Our target is an IraD/Gp25-like domain-containing protein from Bacillota, possibly a single domain of a larger protein.

Here is its sequence: MELKLRDGDYVPDGQGGVERVEGARELLERVLWKLTVRRGSFPLLPELGSRLYLLPRAKPGERSALAAQYAAEALADEAGLVLNTVTFTESGGTSTLRLELEWRGESFTVETVL

And here is the starting nanobody: QVQLVESGGGLVQAGGSLRLSCAASGRTSSIVNVGWFRQAPGKEREIVGAINWENGLLYYADSVRGRVTISRDYAQNTVYLQMNSLKPEDTAVYYCAAFVRDDDDDDDDDDYVTYWGQGTQVTVSS

Computed backbone of the complex, before any changes:
Amino acid sequence: MELKLRDGDYVPDGQGGVERVEGARELLERVLWKLTVRRGSFPLLPELGSRLYLLPRAKPGERSALAAQYAAEALADEAGLVLNTVTFTESGGTSTLRLELEWRGESFTVETVL
Amino acid sequence: QVQLVESGGGLVQAGGSLRLSCAASGRTSSIVNVGWFRQAPGKEREIVGAINWENGLLYYADSVRGRVTISRDYAQNTVYLQMNSLKPEDTAVYYCAAFVRDDDDDDDDDDYVTYWGQGTQVTVSS
């Protein structure tokens, strides 16, 4: 089952959507939060968020590897979450991050514009 | 400068519900995130949840997951914390906080200023 979670971009695939797996909607929202919030923006929670905002400073050829590193870093505290694939693409001035995840025996896809 | 005023606290029986409000004023366009926090007597202040001001994404702490909902009234610059199935361990002073980017600097550093509200007491009786 592949689920795509985002504003207007949510497209349920397969059976039953995110509510078929208990807690999946909350997990995917939390994943998106951790990818999109700048790491360090919460002074009481300095490790919440990601360094994905730094990708424009990196050389273009390094960005895919750094995107995978920063996504893994942001999600390292999510128990039971397996990060299978991180795909970073740039097109038309838009950067998109796509994650393929496994949690509680089910597969999920998260996609966000950076 | 951002000012925050919490309201809606009070005494409630276990199993009950309560809705807290956080009204934001001042330079609200500079807000990056608004968070709800709580502090029980003798404990460290902890996050309850937060809303991203730009994209509306929500974050909830594990301790309250499934029992709280954060929402925002964009017209009134007000953030709500709806709490359900309340337990005595939810007794605390609840604070909202705004995380505001200091855009006056020339660089893109992580210069954030935190503005806290005064807090509102929530007491859950058994």
């Amino acid at each position: 089952m592949e689920l795509k979670l985002r504003d207007g971009d949510y497209v349920p695939d397969g059976q039953g959507g995110v509510e078929r797996v208990e807690g999946a909607r909350e997990l995917l929202e939390r994943v998106l939060w951790k990818l999109t919030v700048r790491r360090g923006s919460f002074p009481l929670l300095p490790e919440l968020g990601s360094r994905l905002y730094l990708l424009p400073r990196a050389k273009p050829g390094e960005r895919s590897a750094l995107a995978a590193q920063y996504a893994a870093e942001a999600l390292a505290d999510e128990a039971g979450l397996v990060l299978n694939t991180v795909t970073f693409t740039e097109s038309g001035g838009t950067s998109t991050l796509r994650l393929e995840l496994e949690w509680r025996g089910e597969s999920f896809t998260v996609e966000t514009v950076l | 400068q951002v000012q925050l005023v919490e309201s809606g606290g009070g005494l409630v029986q276990a199993g009950g519900s309560l809705r807290l409000s956080c009204a934001a004023s001042g330079r609200t366009s500079s807000i990056v995130n608004v968070g709800w926090f709580r502090q029980a007597p003798g404990k460290e202040r902890e996050i309850v949840g937060a809303i991203n001001w730009e994209n509306g994404l929500l974050y909830y702490a594990d301790s309250v997951r499934g029992r709280v909902t954060i929402s925002r009234d964009y017209a009134q610059n007000t953030v709500y914390l709806q709490m359900n199935s309340l337990k005595p361990e939810d007794t605390a002073v609840y604070y909202c906080a705004a995380f505001v980017r200091d855009d006056d600097d020339d660089d893109d550093d992580d210069d954030y200023v935190t503005y806290w509200g005064q807090g509102t007491q929530v007491t859950v009786s058994s």

The site combines a helix bearing the target's Trp33 with a loop containing Arg38, Ser41, Phe42 and Pro43. The binder initially meets the helix mainly through CDR2, and the loop mainly through CDR3 and framework residues. Numbering is sequential along each chain, without an antibody numbering scheme. Every structure and outcome here is computed, and none is measured. Each round builds on the best design so far, the baseline.

We begin with lysine in place of Asn52 and serine in place of Thr114, and the design ranks about the same. The lysine keeps asparagine's packing on the target's Trp33 and adds a hydrogen bond to Thr36, while the serine gives up a faint contact with the target's Pro43. Neither substitution is kept.

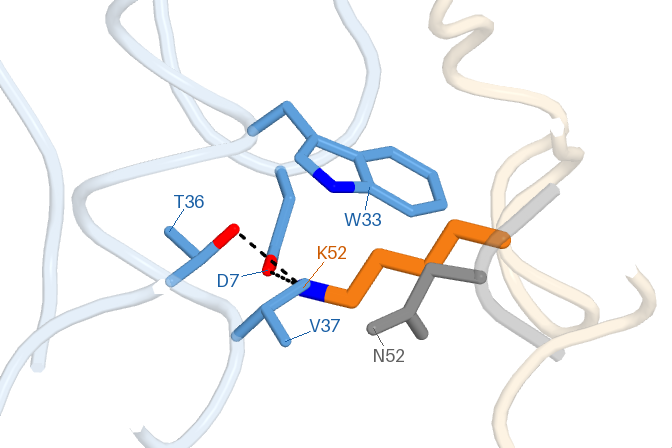
Lysine at binder position 52 near the target's Trp33 and Thr36, with the old side chain gray, the new one orange and target residues blue. Here and below, any dashes link polar atoms that lie close in one sampled model; some don't hold up in repeat predictions, and the text doesn't count them.

Round two puts leucine in place of Phe99 and glutamate in place of Asp109, and the modelled interaction gets stronger. Position 99 trades packing on the target's Phe42 and Pro43 for Ser41. Glutamate, a carbon longer than aspartate, forms a salt bridge with the target's Arg57 where there was no steady contact. The binder's Arg101 also no longer sits close to the like-charged target Arg38. Either substitution could be responsible, and both enter the baseline.

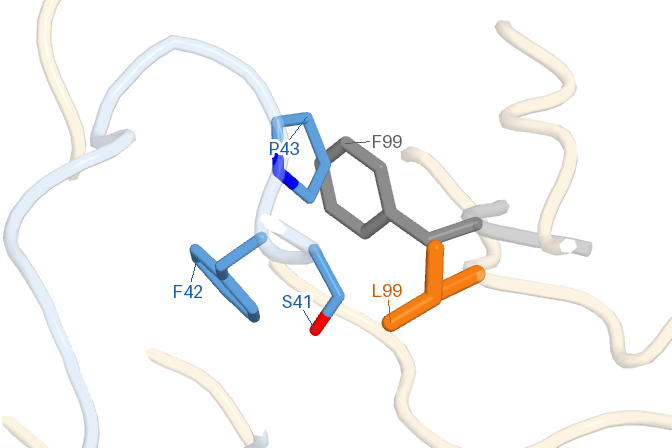
Leucine in place of Phe99, with the target's Ser41, Phe42 and Pro43.

Next comes proline in place of Val113, which ranks worse. Neither residue makes steady contact with the target, so the contacts offer no explanation. Proline may constrain the CDR3 backbone awkwardly, and valine stays.

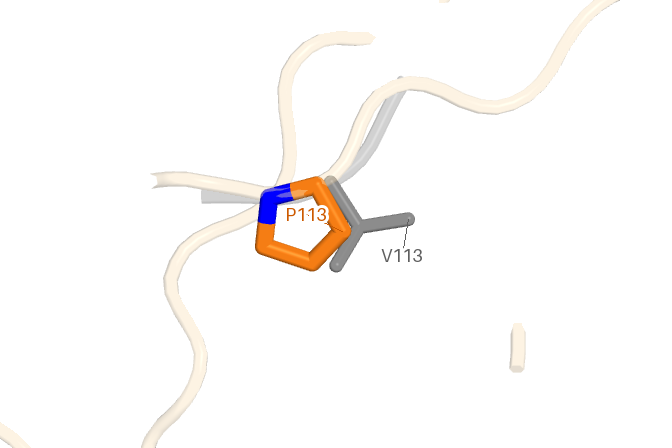
Proline in place of Val113, with no target residue near enough to draw.

With tryptophan in place of Asp110, the ranking hardly moves. A salt bridge with the target's Arg38 gives way to packing on the target's Tyr53, perhaps a roughly even trade. The baseline keeps aspartate.

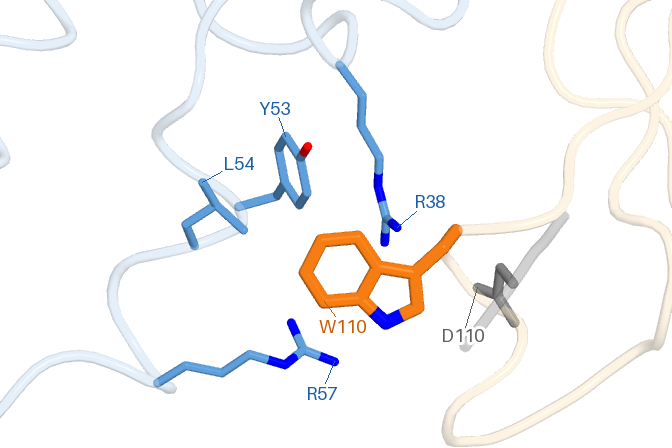
Tryptophan in place of Asp110, with the target's Arg38, Tyr53 and Arg57.

Round five tries valine in place of Gly56, and the calculation strongly disfavors it. Although the glycine has no steady target contact, the variant cannot be placed on the target with confidence. The CDR2 turn may need a backbone shape that a branched residue resists, so glycine remains.

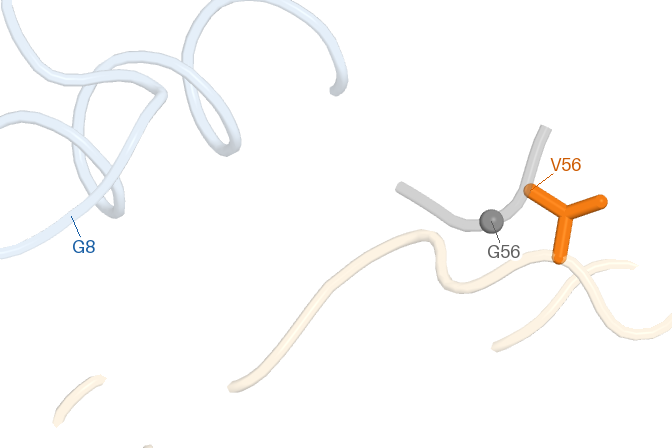
Valine in place of Gly56, beside the target's Gly8.

Now take leucine in place of Tyr112 with serine in place of Thr114. This pair is predicted to diminish binding. In the baseline, the tyrosine hydrogen-bonds to the target's Arg38 and packs on Arg38 and Ser41, whereas leucine has no hydroxyl and only grazes them. Serine, lacking threonine's methyl group, loses the packing on the target's Pro43. Either loss could matter, and the pair is dropped.

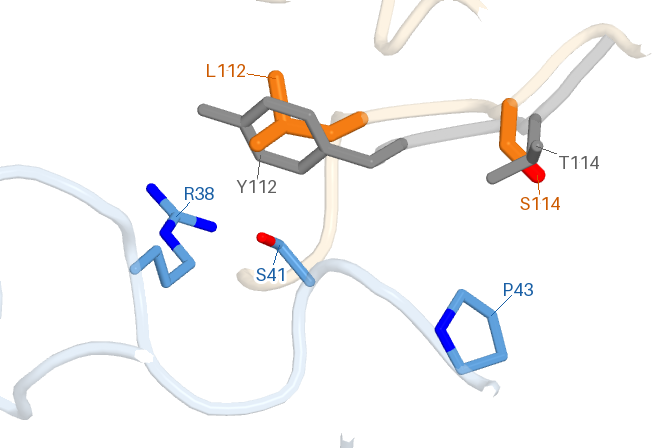
Leucine in place of Tyr112 and serine in place of Thr114, with the target's Arg38, Ser41 and Pro43.

Serine in place of Asn33, together with alanine in place of Leu99, leaves the ranking essentially level. The binder sits differently, though. Its position 33 moves from the target's Trp33 and Phe42 to Pro43, and its position 99 from Ser41 to Pro43 and Leu44. Since the pose shifts, we learn little about what the baseline's pose tolerates, and neither substitution is adopted.

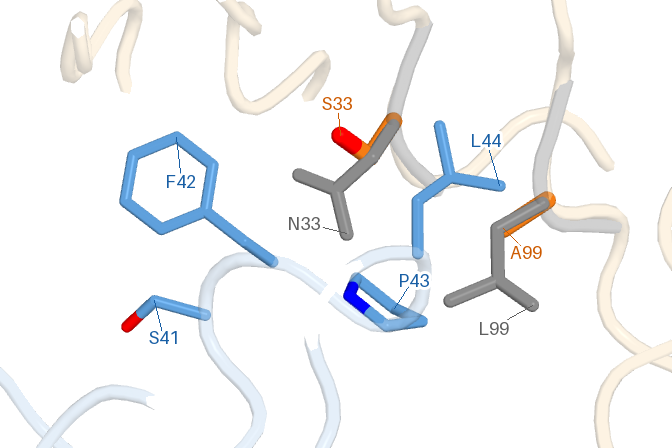
Serine in place of Asn33 and alanine in place of Leu99 near the target's Ser41 to Leu44, with the old binder laid onto the new pose.

In round eight, we have tryptophan in place of Tyr112 and phenylalanine in place of Thr114, and the modelled interaction gets weaker. Tryptophan still lies against the target's Arg38 but loses the hydrogen bond and the Ser41 contact. Phenylalanine retains the contact with the target's Pro43, while the binder's Phe37 loses it. Extra bulk apparently does not replace the tyrosine's hydroxyl, though the substitutions cannot be judged separately. The baseline stands.

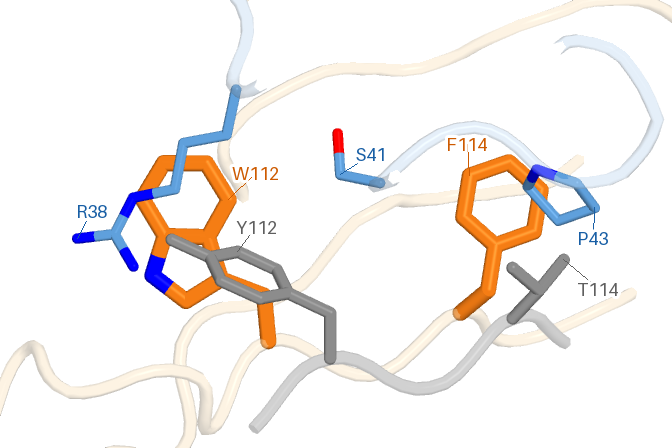
Tryptophan in place of Tyr112 and phenylalanine in place of Thr114, with the target's Arg38, Ser41 and Pro43.

Round nine pairs lysine in place of Asn52 with threonine in place of Leu58, and is predicted to stabilize the complex. The long lysine keeps the contact with the target's Trp33 and reaches Thr36, packing on it and hydrogen-bonding to its side chain and backbone. Position 58 only skims the target's helix before and after. These bonds are a plausible cause, but the same lysine brought no gain in round one, with a different partner and baseline. Both substitutions are carried forward.

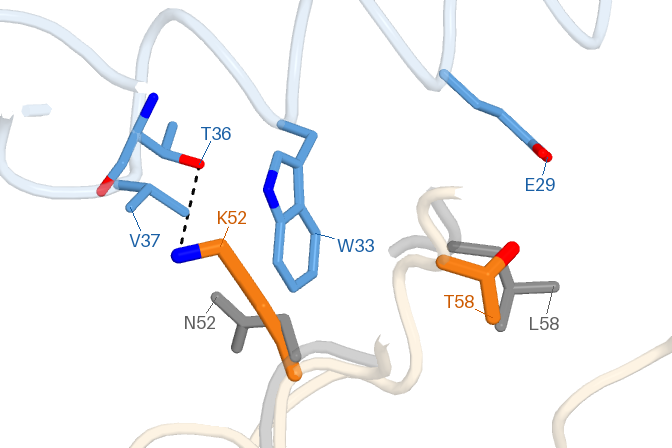
Lysine in place of Asn52 and threonine in place of Leu58, with the target's Glu29, Trp33 and Thr36.

Then we try glycine in place of Asn55, which ranks better. A glancing contact with the target's Leu5 becomes one with Arg6, which hardly explains the gain. Glycine's backbone freedom may let the CDR2 turn settle more comfortably. It joins the baseline.

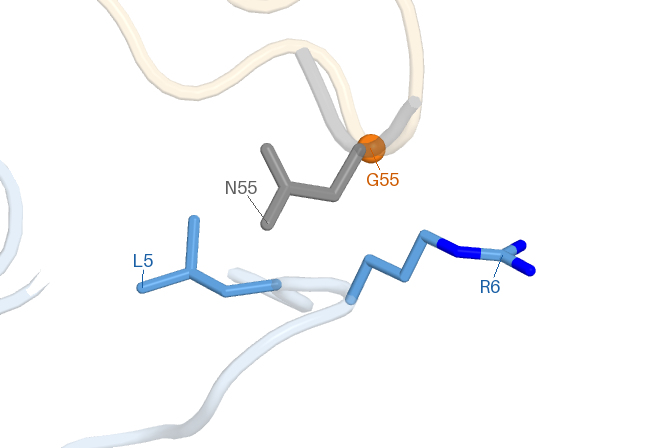
Glycine in place of Asn55, with the target's Leu5 and Arg6.

Phenylalanine in place of Ile51, combined with serine in place of Gly55, is predicted to diminish binding sharply. Position 51 still only brushes the target's Trp33, and position 55 now brushes Asp9 instead of Arg6. The binder's Lys52, however, loses its hydrogen bond to the target's Thr36, suggesting that one or both substitutions disturb CDR2. Both are discarded.

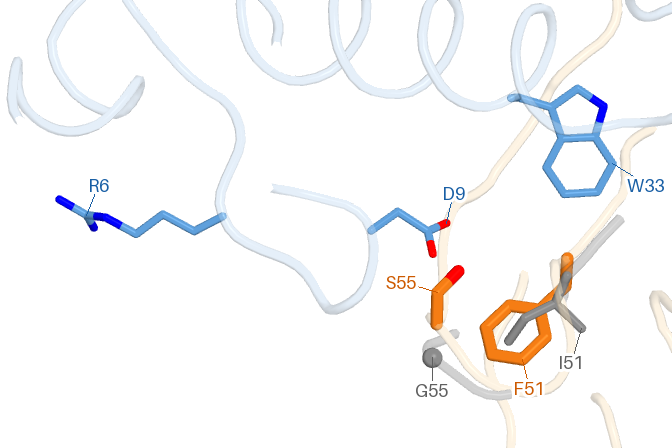
Phenylalanine in place of Ile51 and serine in place of Gly55, with the target's Arg6, Asp9 and Trp33.

Round twelve puts glutamate in place of Arg101, and the calculation shows no real preference. In this baseline the arginine again lies near the target's Arg38. Glutamate removes that like-charge pairing but finds no steady partner, so any repulsion seems to cost little. Arginine is retained.

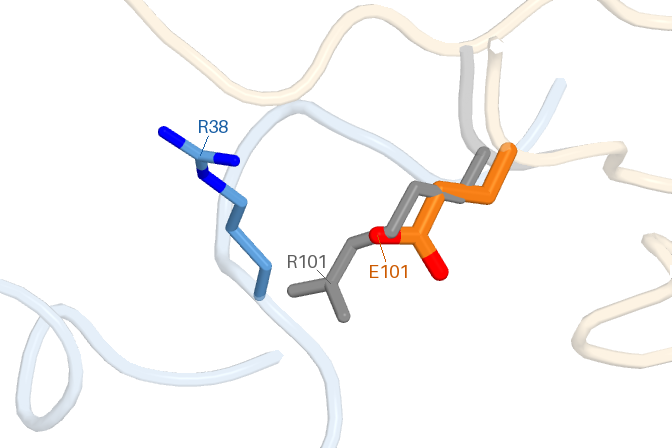
Glutamate in place of Arg101, beside the target's Arg38.

With isoleucine in place of Gly55 and proline in place of the binder's Leu57, the design ranks worse. Yet contacts are added. Isoleucine packs on the target's Asp9, and proline keeps leucine's contacts with Glu29, Leu32 and Trp33 while adding Leu5. The binder's Thr58 also gains hydrogen bonds to the target's Glu29. The contacts do not explain the result, though a stiffer turn might, and we keep the baseline.

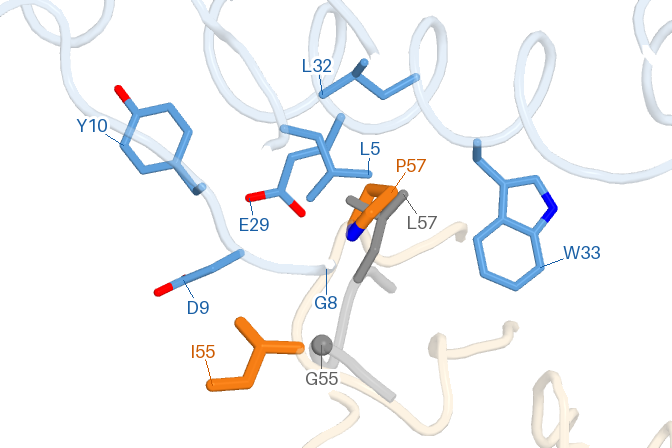
Isoleucine in place of Gly55 and proline in place of Leu57, with the target's Leu5, Asp9, Glu29, Leu32 and Trp33.

Next are serine in place of Leu99 and methionine in place of Thr114, which are predicted to destabilize the complex greatly. Serine swaps packing on the target's Ser41 for a hydrogen bond to its backbone, and both new residues touch the target's Phe42. Methionine keeps the contact with the target's Pro43, but the binder's Phe37 and Trp116 lose theirs. Those framework contacts may be worth more than the additions. The pair is set aside.

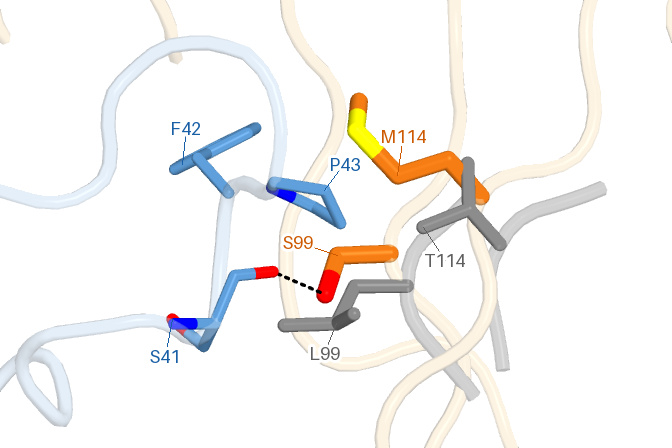
Serine in place of Leu99 and methionine in place of Thr114, with the target's Ser41, Phe42 and Pro43.

Round fifteen brings histidine in place of Asn33 and glutamate in place of Tyr59, and it ranks far worse. In the baseline, the asparagine fits against the target's Trp33 and Phe42, and the tyrosine against Arg30, Trp33 and Leu48. The variant has no reliable pose. Crowding at binder position 33 or losing the ring at 59 could be responsible, and neither substitution stays.

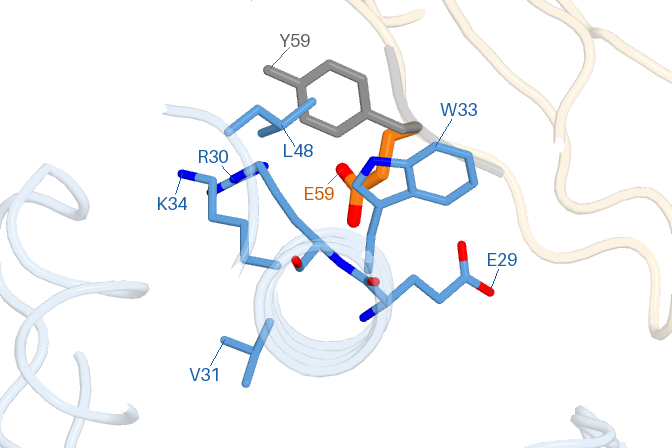
Glutamate in place of Tyr59 near the target's Arg30, Trp33 and Leu48, with the variant laid onto the earlier design's pose.

What about methionine in place of the binder's Leu57? The calculation disfavors it heavily. Leucine nestles against the target's Glu29, Leu32 and Trp33, whereas with methionine no dependable pose emerges. Both are hydrophobic, so leucine's branched shape probably matters, and it is kept.

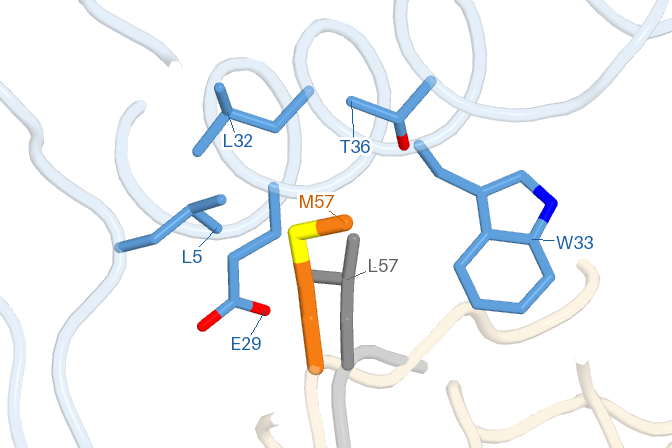
Methionine in place of Leu57, with the target's Glu29, Leu32 and Trp33.

Now comes methionine in place of Asn33 with valine in place of Tyr59, and the modelled interaction gets much weaker. Again the variant cannot be confidently positioned, so we have no new contacts to read. As in round fifteen, binder position 33 grows and position 59 loses its ring, on a face that packs against the target's Trp33. We cannot tell which matters more, and the baseline holds.

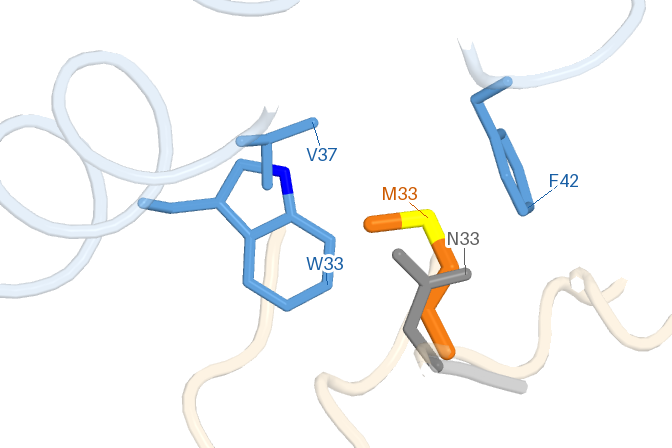
Methionine in place of Asn33, with the target's Trp33, Val37 and Phe42.

The best design overall is the one from round ten, carrying Lys52, Gly55, Thr58, Leu99 and Glu109. It ranks far better than the start, and its predicted interface is confident.

Its sequence is: QVQLVESGGGLVQAGGSLRLSCAASGRTSSIVNVGWFRQAPGKEREIVGAIKWEGGLTYYADSVRGRVTISRDYAQNTVYLQMNSLKPEDTAVYYCAALVRDDDDDDDEDDYVTYWGQGTQVTVSS

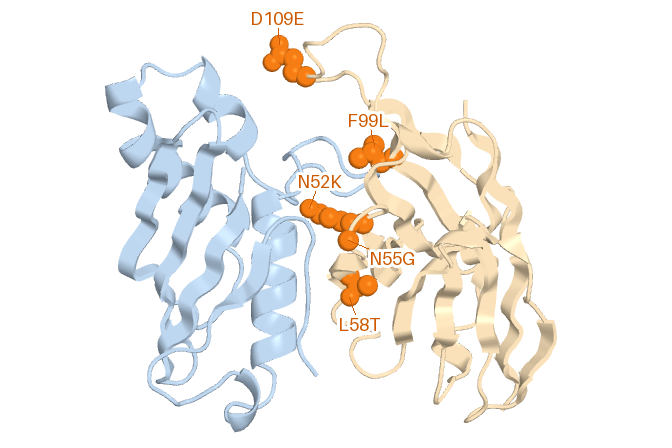
The whole final complex, with the target pale blue, the binder pale orange and side chains that differ from the start as orange spheres.

So what does this target want? The predictions favor close packing around its Trp33, supplied by the binder's compact Asn33 and Ala50, branched Leu57 and aromatic Tyr59. On the target's stretch from Phe42 to Leu45, they favor hydrophobic cover from the binder's Phe37, Ile47 and Trp116, with modestly sized Leu99 and Thr114 nearby. Around the edge, the favored design has side chains that reach polar partners: the binder's Lys52 to the target's Thr36, Glu109 to Arg57, and Tyr112 to Arg38. Their individual contributions remain unresolved.

The predictions also favor glycine at binder positions 55 and 56. They argue against proline at 113, methionine at 57, replacing Tyr112 and Thr114 together, and enlarging Asn33 while removing Tyr59's ring. Above all, they caution against adding contacts at the expense of the framework's packing on the target's Pro43 or the likely shape of the CDR2 turn.